Designing an antibody Fv against copper-exporting P-type ATPase A

The target is a domain of bacterial copper-exporting P-type ATPase A, a pump that moves copper out of the cytoplasm.

Target sequence: MKEKLIIEGMSCNHCVMHVKNALVEVPGVKSVEVSLEDKCAIVEGENLSKENLKKAVEEMGYDVVDI

Starting heavy chain (HC) and light chain (LC): VH: QVQLVQSGAEVKKPGSSVKVSCKASGGTDDLKGVSWVRQAPGQGLEWMGWIALANDETNYAQKFQGRVIITADESSNTAYMELNSLKSEDTAVYYCAKKDRNLPSSSSPSTLNGLEIWGQGTMVTVSS VL: DIVLTQTPLSLPVSLGDQASISCRSSQSLVLSNGITFLHWYLQKPGQSPKLLIYKVSNRASGVPDRFSGSGSGTDFTLKISRVEAEDLGVYFCSQSYDPDELTFGAGTKLELK

Predicted complex (target, then binder):
């Protein structure tokens, strides 16, 4: 399954990489692509929890404005 | 608790290669991302690189770019580090390490990029 | 690369002393989200490193409260309020601000006088 997170507040490549690292460790996640330009993360995996994905990004200090 | 068990010590000649394994066992916090860190005798710690086991994406420290190959087998919860063109200055203990990844409760801080779980280390000696 | 400079490199103590170890970064370790990516490890003789403090001041699981971390920006301190025998070893600071190039300080050896 695939989830797309719309994220506000990412402003640098290090921000993108830290968001990617936080998401890749969420249970069920197989792959993560984060786009600074598109302000989104695309997550593929199995049994993905939208709540856990949102929480992982928000604990890094960014807003998930849509899943 | 997850434990990381590494392969045994190795003695190598200059110009050869070494491949060290790191297997996760125990617990429910599977091997998701693994860093490799080395320590020459009497010296400090050097991060070598990292792999995400689910998709084999790697990042290598610039110092080791072109000599290190980090691979993984997700089905066996095992990561590997191969170092090529060995020199005497590559004599070191090689560690694998990972985060103890739990999704935090609302009150628990993340330990992102802190390395909580370490293997026992693998001594690699390069001598002629 | 982000350089971490630890002082002192050797810290002789008596048991029961307070100990203080400094780590200075060549650049700020604070990301735009306010998170500071500075960590502390202890390596006891003959053992693997063990995480003590993550993100400046958070104690890892099982770490006694006599260990505390502080600092901001580029200057960081690890304090031990009363040194015990099991605290002897080499302390390393580490940064993960750059997730592609993690670095460590050179280490501070805490040893008996």
């Amino acid at each position: 399954m695939k989830e797309k997170l719309i994220i506000e507040g990412m402003s640098c490549n290090h921000c993108v990489m830290h968001v990617k690292n936080a998401l890749v460790e969420v249970p069920g996640v197989k792959s993560v692509e984060v786009s600074l330009e598109d302000k989104c993360a695309i997550v593929e995996g199995e049994n993905l929890s939208k709540e856990n994905l949102k929480k992982a990004v928000e604990e890094m200090g960014y807003d998930v404005v849509d899943i | 608790q997850v434990q990381l068990v590494q392969s045994g010590a190795e003695v190598k000649k200059p110009g050869s290669s070494v491949k060290v394994s790191c297997k996760a066992s125990g617990g429910t916090d599977d091997l998701k991302g693994v860093s490799w860190v080395r320590q020459a005798p009497g010296q400090g710690l050097e991060w070598m690189g990292w792999i995400a086991l689910a998709n084999d994406e790697t990042n290598y420290a610039q110092k080791f770019q072109g000599r290190v190959i980090i691979t993984a087998d997700e089905s066996s919860n095992t990561a590997y580090m191969e170092l090529n063109s060995l020199k005497s200055e590559d004599t070191a203990v090689y560690y694998c390490a990972k985060k103890d990844r739990n999704l935090p409760s609302s009150s628990s801080p993340s330990t992102l990029n802190g390395l909580e779980i370490w293997g026992q280390g693998t001594m690699v000696t390069v001598s002629s | 690369d982000i350089v971490l400079t630890q002082t002192p490199l050797s810290l002789p103590v008596s048991l029961g002393d307070q100990a203080s170890i400094s780590c200075r970064s060549s650049q700020s370790l604070v990301l735009s989200n306010g998170i500071t990516f500075l960590h502390w490890y202890l390596q006891k003789p003959g053992q693997s490193p063990k995480l003590l403090i993550y993100k400046v001041s958070n104690r890892a699981s099982g770490v006694p409260d006599r260990f505390s971390g502080s600092g901001s920006g580029t200057d960081f301190t690890l304090k031990i309020s009363r040194v015990e025998a099991e605290d002897l070893g080499v302390y390393f600071c580490s940064q993960s601000y750059d997730p592609d190039e993690l670095t460590f300080g050179a280490g501070t050896k805490l040893e008996l006088k």

The site spans helical stretches from His14 to Glu25 and Asn52 to Met60, neighbouring loops, and strand residues Lys30 and Ser31. Antibody residues are marked HC or LC; unmarked residues are the target's. Numbering is sequential along each chain.

Nothing here is measured: structures and binding effects alike are predictions. Each round makes swaps in the baseline, the best design so far. The swaps come in pairs, so explanations are inferences.

Is complex formation predicted to be favoured or disfavoured by HC L103F and LC I35W?

Result: Favoured, and both are kept. HC Phe103, in CDR-H3, retains leucine's contacts with Val26, Pro27 and Asn52. LC Trp35, in CDR-L1, extends isoleucine's contact with Met60 to Glu59 and Gly61. Broad aromatic faces may cover these patches better.

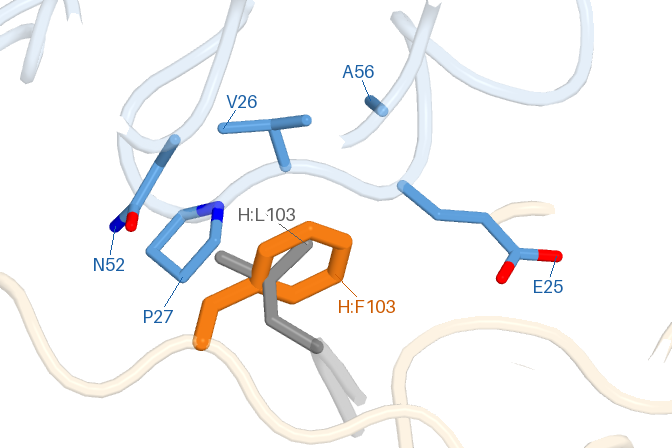
HC L103F by Val26, Pro27 and Asn52, with the old side chain gray, the new one orange and target residues blue. Dashes in these pictures mark polar contacts in a single prediction; only those that persist from model to model count as bonds in the text.

Relative to the new baseline, would HC S106H and S110W be expected to raise or lower binding?

Result: Lower it sharply, most likely. Both CDR-H3 serines have little target contact, and their replacements only graze Glu59 and Glu25, respectively. HC Trp50 loses Asn21 and HC Ala52 loses Val24, suggesting the added bulk shifts the fit.

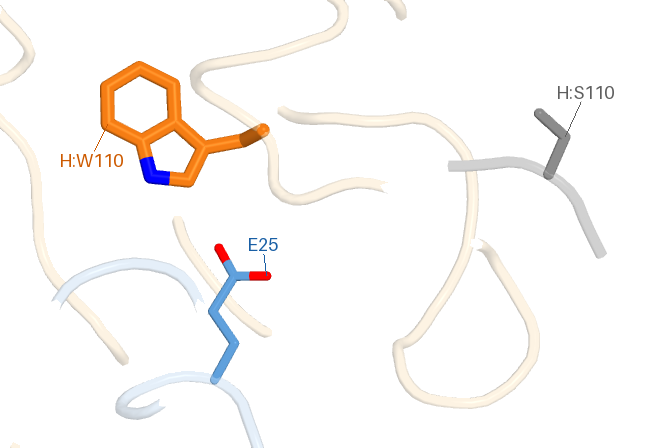
HC S110W near Glu25, with the old binder overlaid on the new pose.

What happens to predicted binding in the HC G33Y and P109D variant?

Result: It likely goes down. In CDR-H1, HC Tyr33 hydrogen-bonds to Asn21 and packs on Glu25, which glycine only brushed, but HC Trp50 loses Asn21 and Val24, perhaps crowded out. HC Asp109, like the proline, skims Glu59, now bringing a like charge.

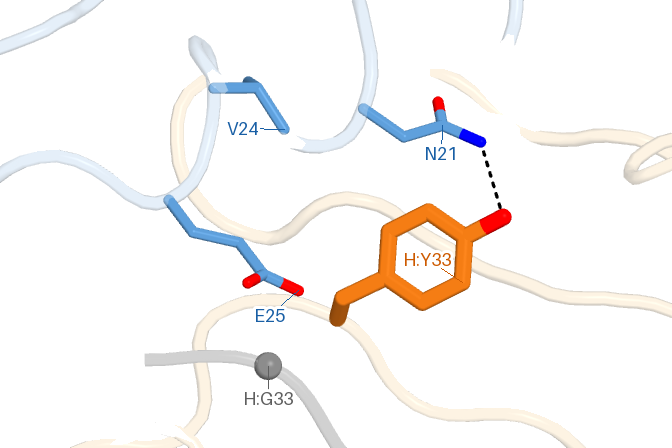
HC G33Y beside Asn21, Val24 and Glu25.

Do LC N33W and F37Y favour or disfavour the modelled complex?

Result: They strongly disfavour it. In the baseline's CDR-L1, LC Asn33 hydrogen-bonds to the Met60 and Gly61 backbone, and LC Phe37 rests on His18. Tryptophan may be too large for that niche, but the variant cannot be placed reliably, so its contacts are unknown.

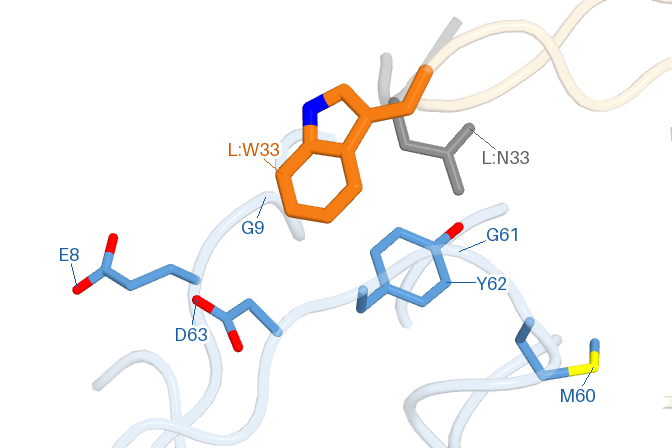
LC N33W with Met60, Gly61 and Tyr62.

Would HC K99R and LC D98S be expected to raise or lower binding?

Result: Raise it, most likely, and both join the baseline. Where lysine had no lasting contact, HC Arg99 forms a salt bridge with Glu25 and a hydrogen bond to the Asn21 backbone, plausibly through its longer reach. In CDR-L3, LC Ser98 touches His14 less than aspartate did, while LC Pro99 gains that contact.

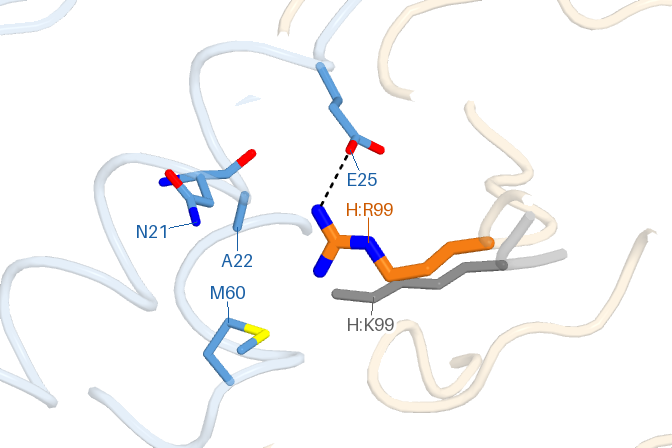
HC K99R near Asn21 and Glu25.

What happens to modelled binding with HC K32N and F103Q?

Result: It likely falls steeply. HC Asn32 meets Glu25 as lysine did, but without a complementary charge. HC Gln103 gives up Val26, Pro27 and Asn52; a polar side chain seems ill suited to this largely nonpolar patch.

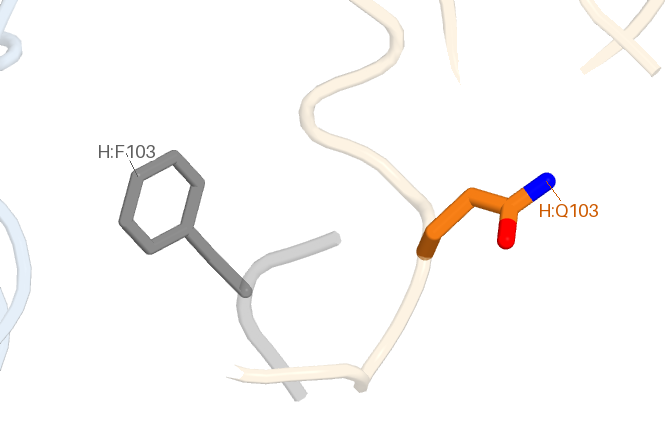
HC F103Q, with the old binder overlaid on the new pose and no target residue close enough to draw.

Is the predicted complex favoured or disfavoured by HC F103V and LC P99A?

Result: Strongly disfavoured. HC Val103 is nonpolar yet also loses phenylalanine's patch, suggesting that reach matters too. LC Ala99 keeps proline's contacts with Met17 and His18 but drops His14.

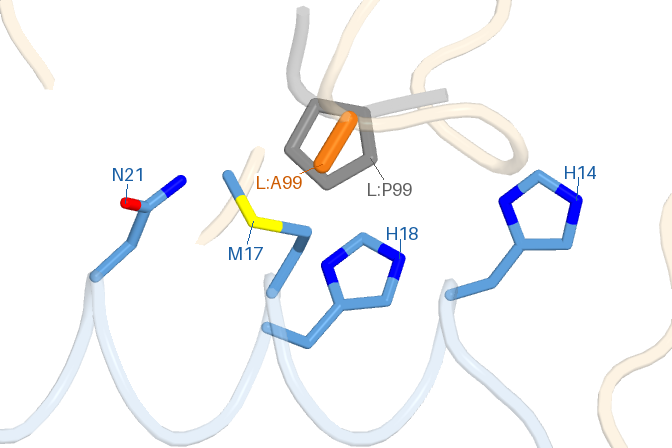
LC P99A by His14, Met17 and His18.

Should HC F103S and LC Y97R raise or lower predicted binding?

Result: Lower it, most likely. Small, polar HC Ser103 leaves the Val26 and Pro27 patch uncovered. LC Arg97 trades tyrosine's packing on His14 for a hydrogen bond and keeps the backbone bond to His18, apparently without making up the loss.

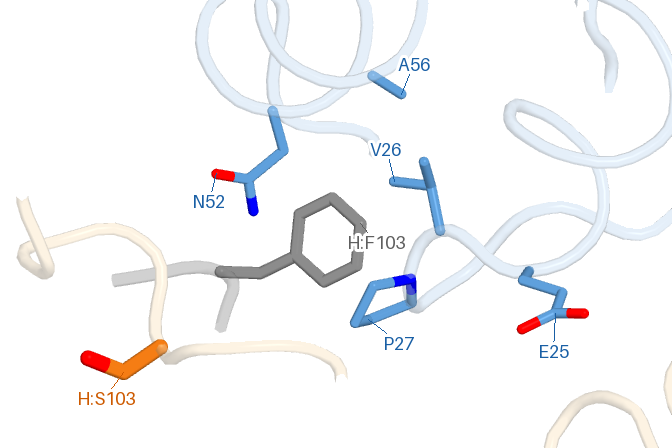
HC F103S with Val26, Pro27 and Asn52.

What happens to computed binding in the HC F103W and LC P99E variant?

Result: It likely drops a long way. HC Trp103 keeps Pro27 and Asn52 but exchanges Val26 for Lys55 and Ala56. LC Glu99 hydrogen-bonds to Asn21 while losing His14 and Met17. Either an oversized ring or the missing proline could be responsible.

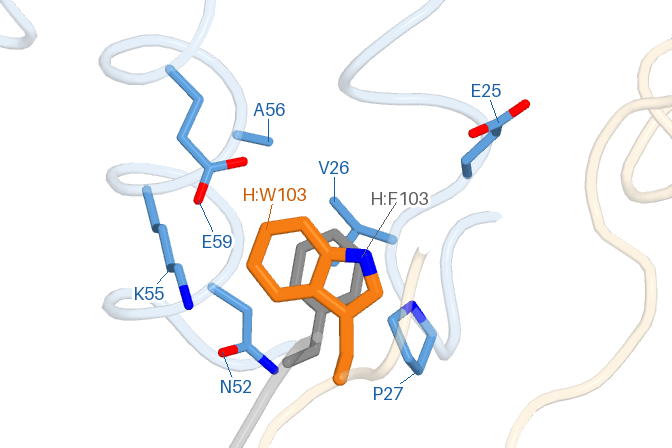
HC F103W among Val26, Pro27, Asn52, Lys55 and Ala56.

Is complex formation expected to be favoured or disfavoured by LC N33P and F37G?

Result: Disfavoured. LC Pro33 cannot donate asparagine's hydrogen bonds to the Met60 and Gly61 backbone, and LC Gly37 has no side chain to lay against His18. Nearby, LC Trp35 slips off Glu59 and Gly61.

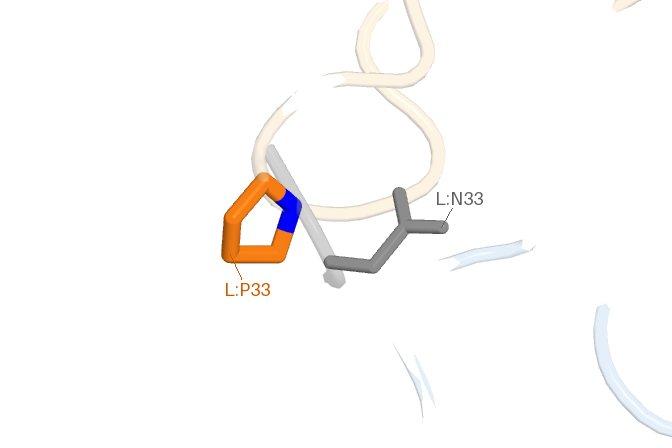
LC N33P, with the old binder overlaid on the new pose and no target residue near enough to show.

Would HC K32R and L112P be expected to raise or lower binding?

Result: Raise it, most likely, and both carry forward. HC Arg32 keeps lysine's contact with Glu25 and also reaches Pro27. HC Pro112 gives up leucine's contact with Glu59. It might stiffen CDR-H3, though the contacts cannot show that.

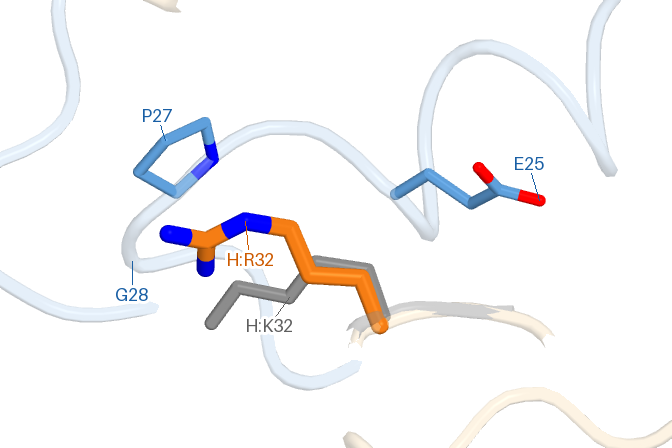
HC K32R beside Glu25 and Pro27.

What happens to predicted binding with HC R32S and G33D?

Result: It likely goes far down. HC Ser32 still meets Glu25 but loses Pro27. HC Asp33 puts a negative charge beside Glu25 where glycine had none, probably repelling it. The framework salt bridge from HC Glu74 to Lys30 also disappears.

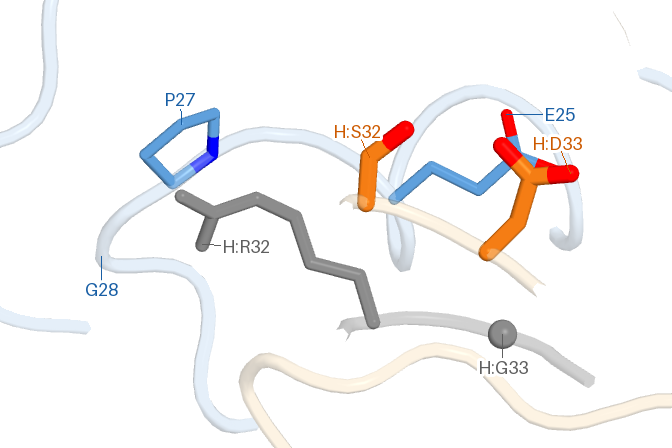
HC R32S and G33D near Glu25 and Pro27.

Do HC N113F and LC L31F favour or disfavour the predicted complex?

Result: They disfavour it. HC Phe113 sits on Met60 as asparagine did, and LC Phe31 adds His14 and Cys15 to leucine's His18 contact. However, backbone bonds from HC Arg101 to Ala22 and LC Asn33 to Gly61 are lost, so the rings may displace their neighbours.

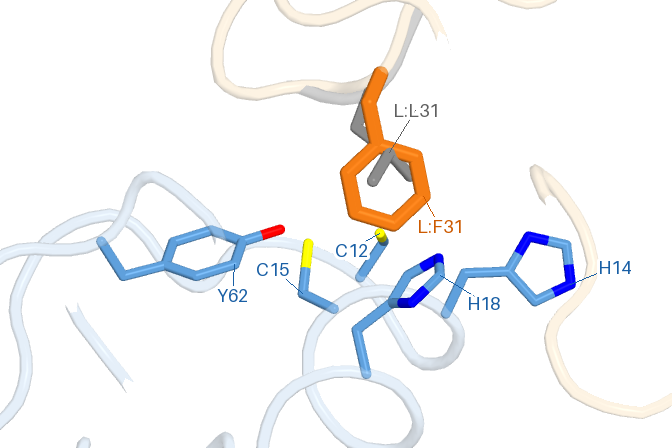
LC L31F by His14, Cys15 and His18.

Are HC N55D and LC D100I expected to raise or lower binding?

Result: Lower it, most likely. In CDR-H2, HC Asp55 turns asparagine's glancing contact into hydrogen bonds with the Lys30 and Val32 backbone. LC Ile100 stays on Met17. Losses elsewhere, HC Arg101 from Ala22 and LC Pro99 from His14, may outweigh the gains.

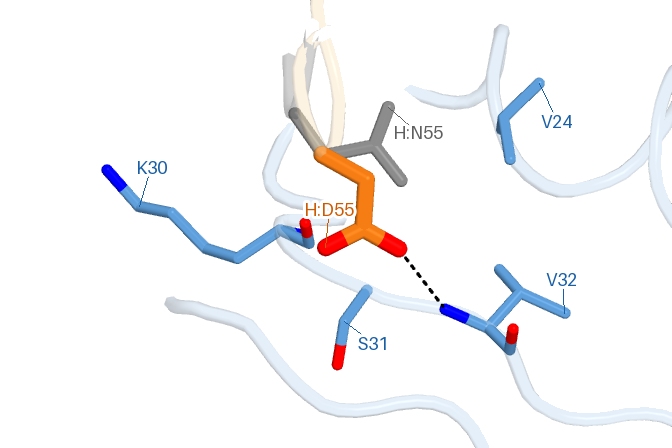
HC N55D beside Lys30, Ser31 and Val32.

What happens to modelled binding in the HC A52S and N55D variant?

Result: It likely goes down. HC Ser52 keeps alanine's contact with Val24 but brings a hydroxyl to that nonpolar spot. HC Asp55, like asparagine, only skims Val24 and Lys30, and HC Trp50 loses its packing on Glu25. The contacts identify no clear cause.

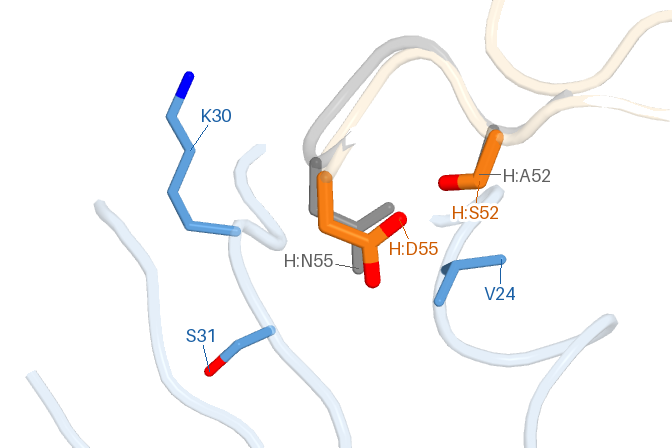
HC A52S and N55D near Val24 and Lys30.

Is the computed complex favoured or disfavoured by HC R32L and A54Q?

Result: Neither; it is about unchanged, and the baseline stays. HC Leu32 covers Glu25 and Pro27 as arginine did, without the charge. HC Gln54 replaces alanine's faint contact with hydrogen bonds along the backbone from Val24 to Lys30, while HC Arg99 switches from Glu25 to Glu59. Gains and losses may cancel.

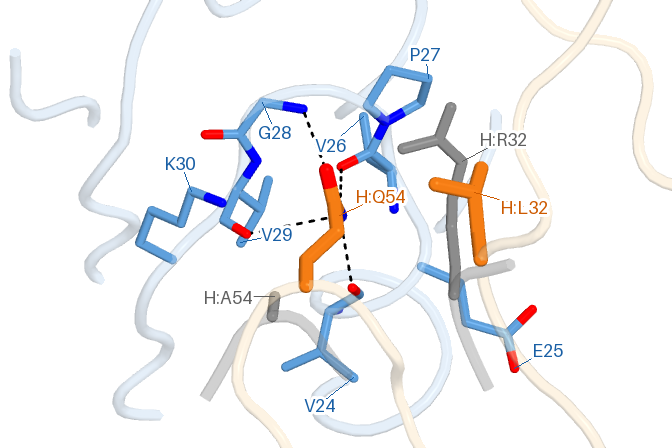
HC R32L and A54Q along the stretch from Val24 to Lys30.

Would HC S108W and T111R be expected to raise or lower binding?

Result: Lower it greatly, most likely. HC Trp108 trades serine's backbone bond to Lys55 for packing on Glu25, Val26, Pro27 and Asn52, possibly competing with HC Phe103. HC Arg111 replaces threonine's hydrogen bond and packing at Glu59 with a backbone bond, forming no salt bridge.

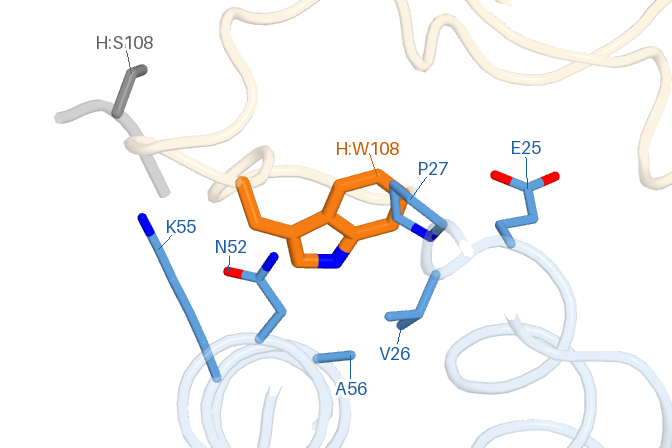
HC S108W by Val26, Pro27 and Asn52, with the old binder overlaid on the new pose.

What happens to predicted binding with HC A54S and LC P99R?

Result: It likely goes down. HC Ser54 bonds to the Val24 and Val29 backbone, which alanine only brushed. LC Arg99 keeps Met17 and His18 but loses His14, as alanine and glutamate did here, suggesting proline fits this helix best.

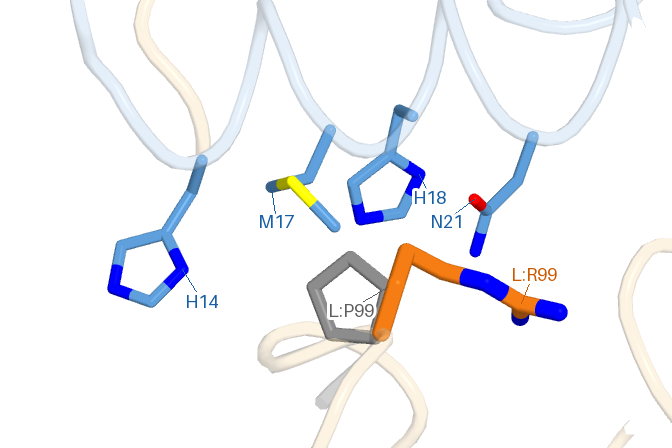
LC P99R by His14, Met17 and His18.

The best design overall comes from round 11 and carries HC K32R, K99R, L103F and L112P with LC I35W and D98S. It is predicted to bind far better than the start, with a confidently modelled interface.

Final sequences: VH: QVQLVQSGAEVKKPGSSVKVSCKASGGTDDLRGVSWVRQAPGQGLEWMGWIALANDETNYAQKFQGRVIITADESSNTAYMELNSLKSEDTAVYYCAKRDRNFPSSSSPSTPNGLEIWGQGTMVTVSS VL: DIVLTQTPLSLPVSLGDQASISCRSSQSLVLSNGWTFLHWYLQKPGQSPKLLIYKVSNRASGVPDRFSGSGSGTDFTLKISRVEAEDLGVYFCSQSYSPDELTFGAGTKLELK

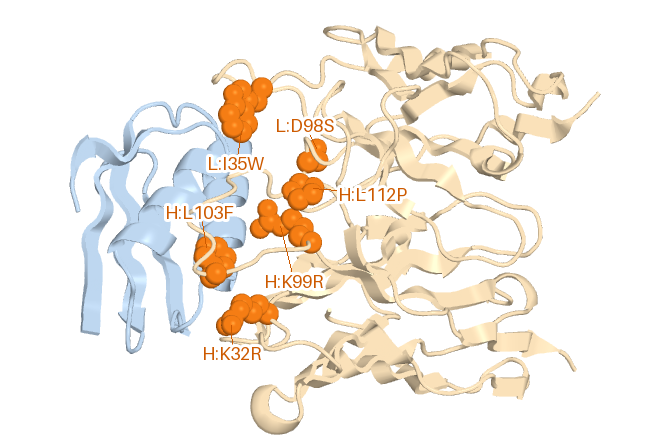
The final complex, target pale blue and binder pale orange, with side chains that differ from the start as orange spheres.

What does this target want from a binder? The predictions favour substantial nonpolar side chains on its exposed patches: HC Phe103 on Val26, Pro27 and Asn52, HC Trp50 on Asn21, Val24 and Glu25, and LC Trp35 on Glu59 through Gly61. They favour complementary charges, with HC Arg99 at Glu25, HC Arg101 at Glu59, HC Glu57 at Lys20 and HC Glu74 at Lys30. HC position 32 seems to need enough length to reach Pro27. LC Asn33 supplies backbone hydrogen bonds, while LC Leu31, Phe37, Tyr97 and Pro99 cover the His14 to His18 face.

The predictions argue against small or polar residues at HC 103, negative charge beside Glu25, replacing LC Asn33 or Pro99, and extra bulk at HC 33, 108 or 110. These lessons rest on paired swaps, but a pattern recurs: new contacts often fail to improve predicted binding when established ones are lost.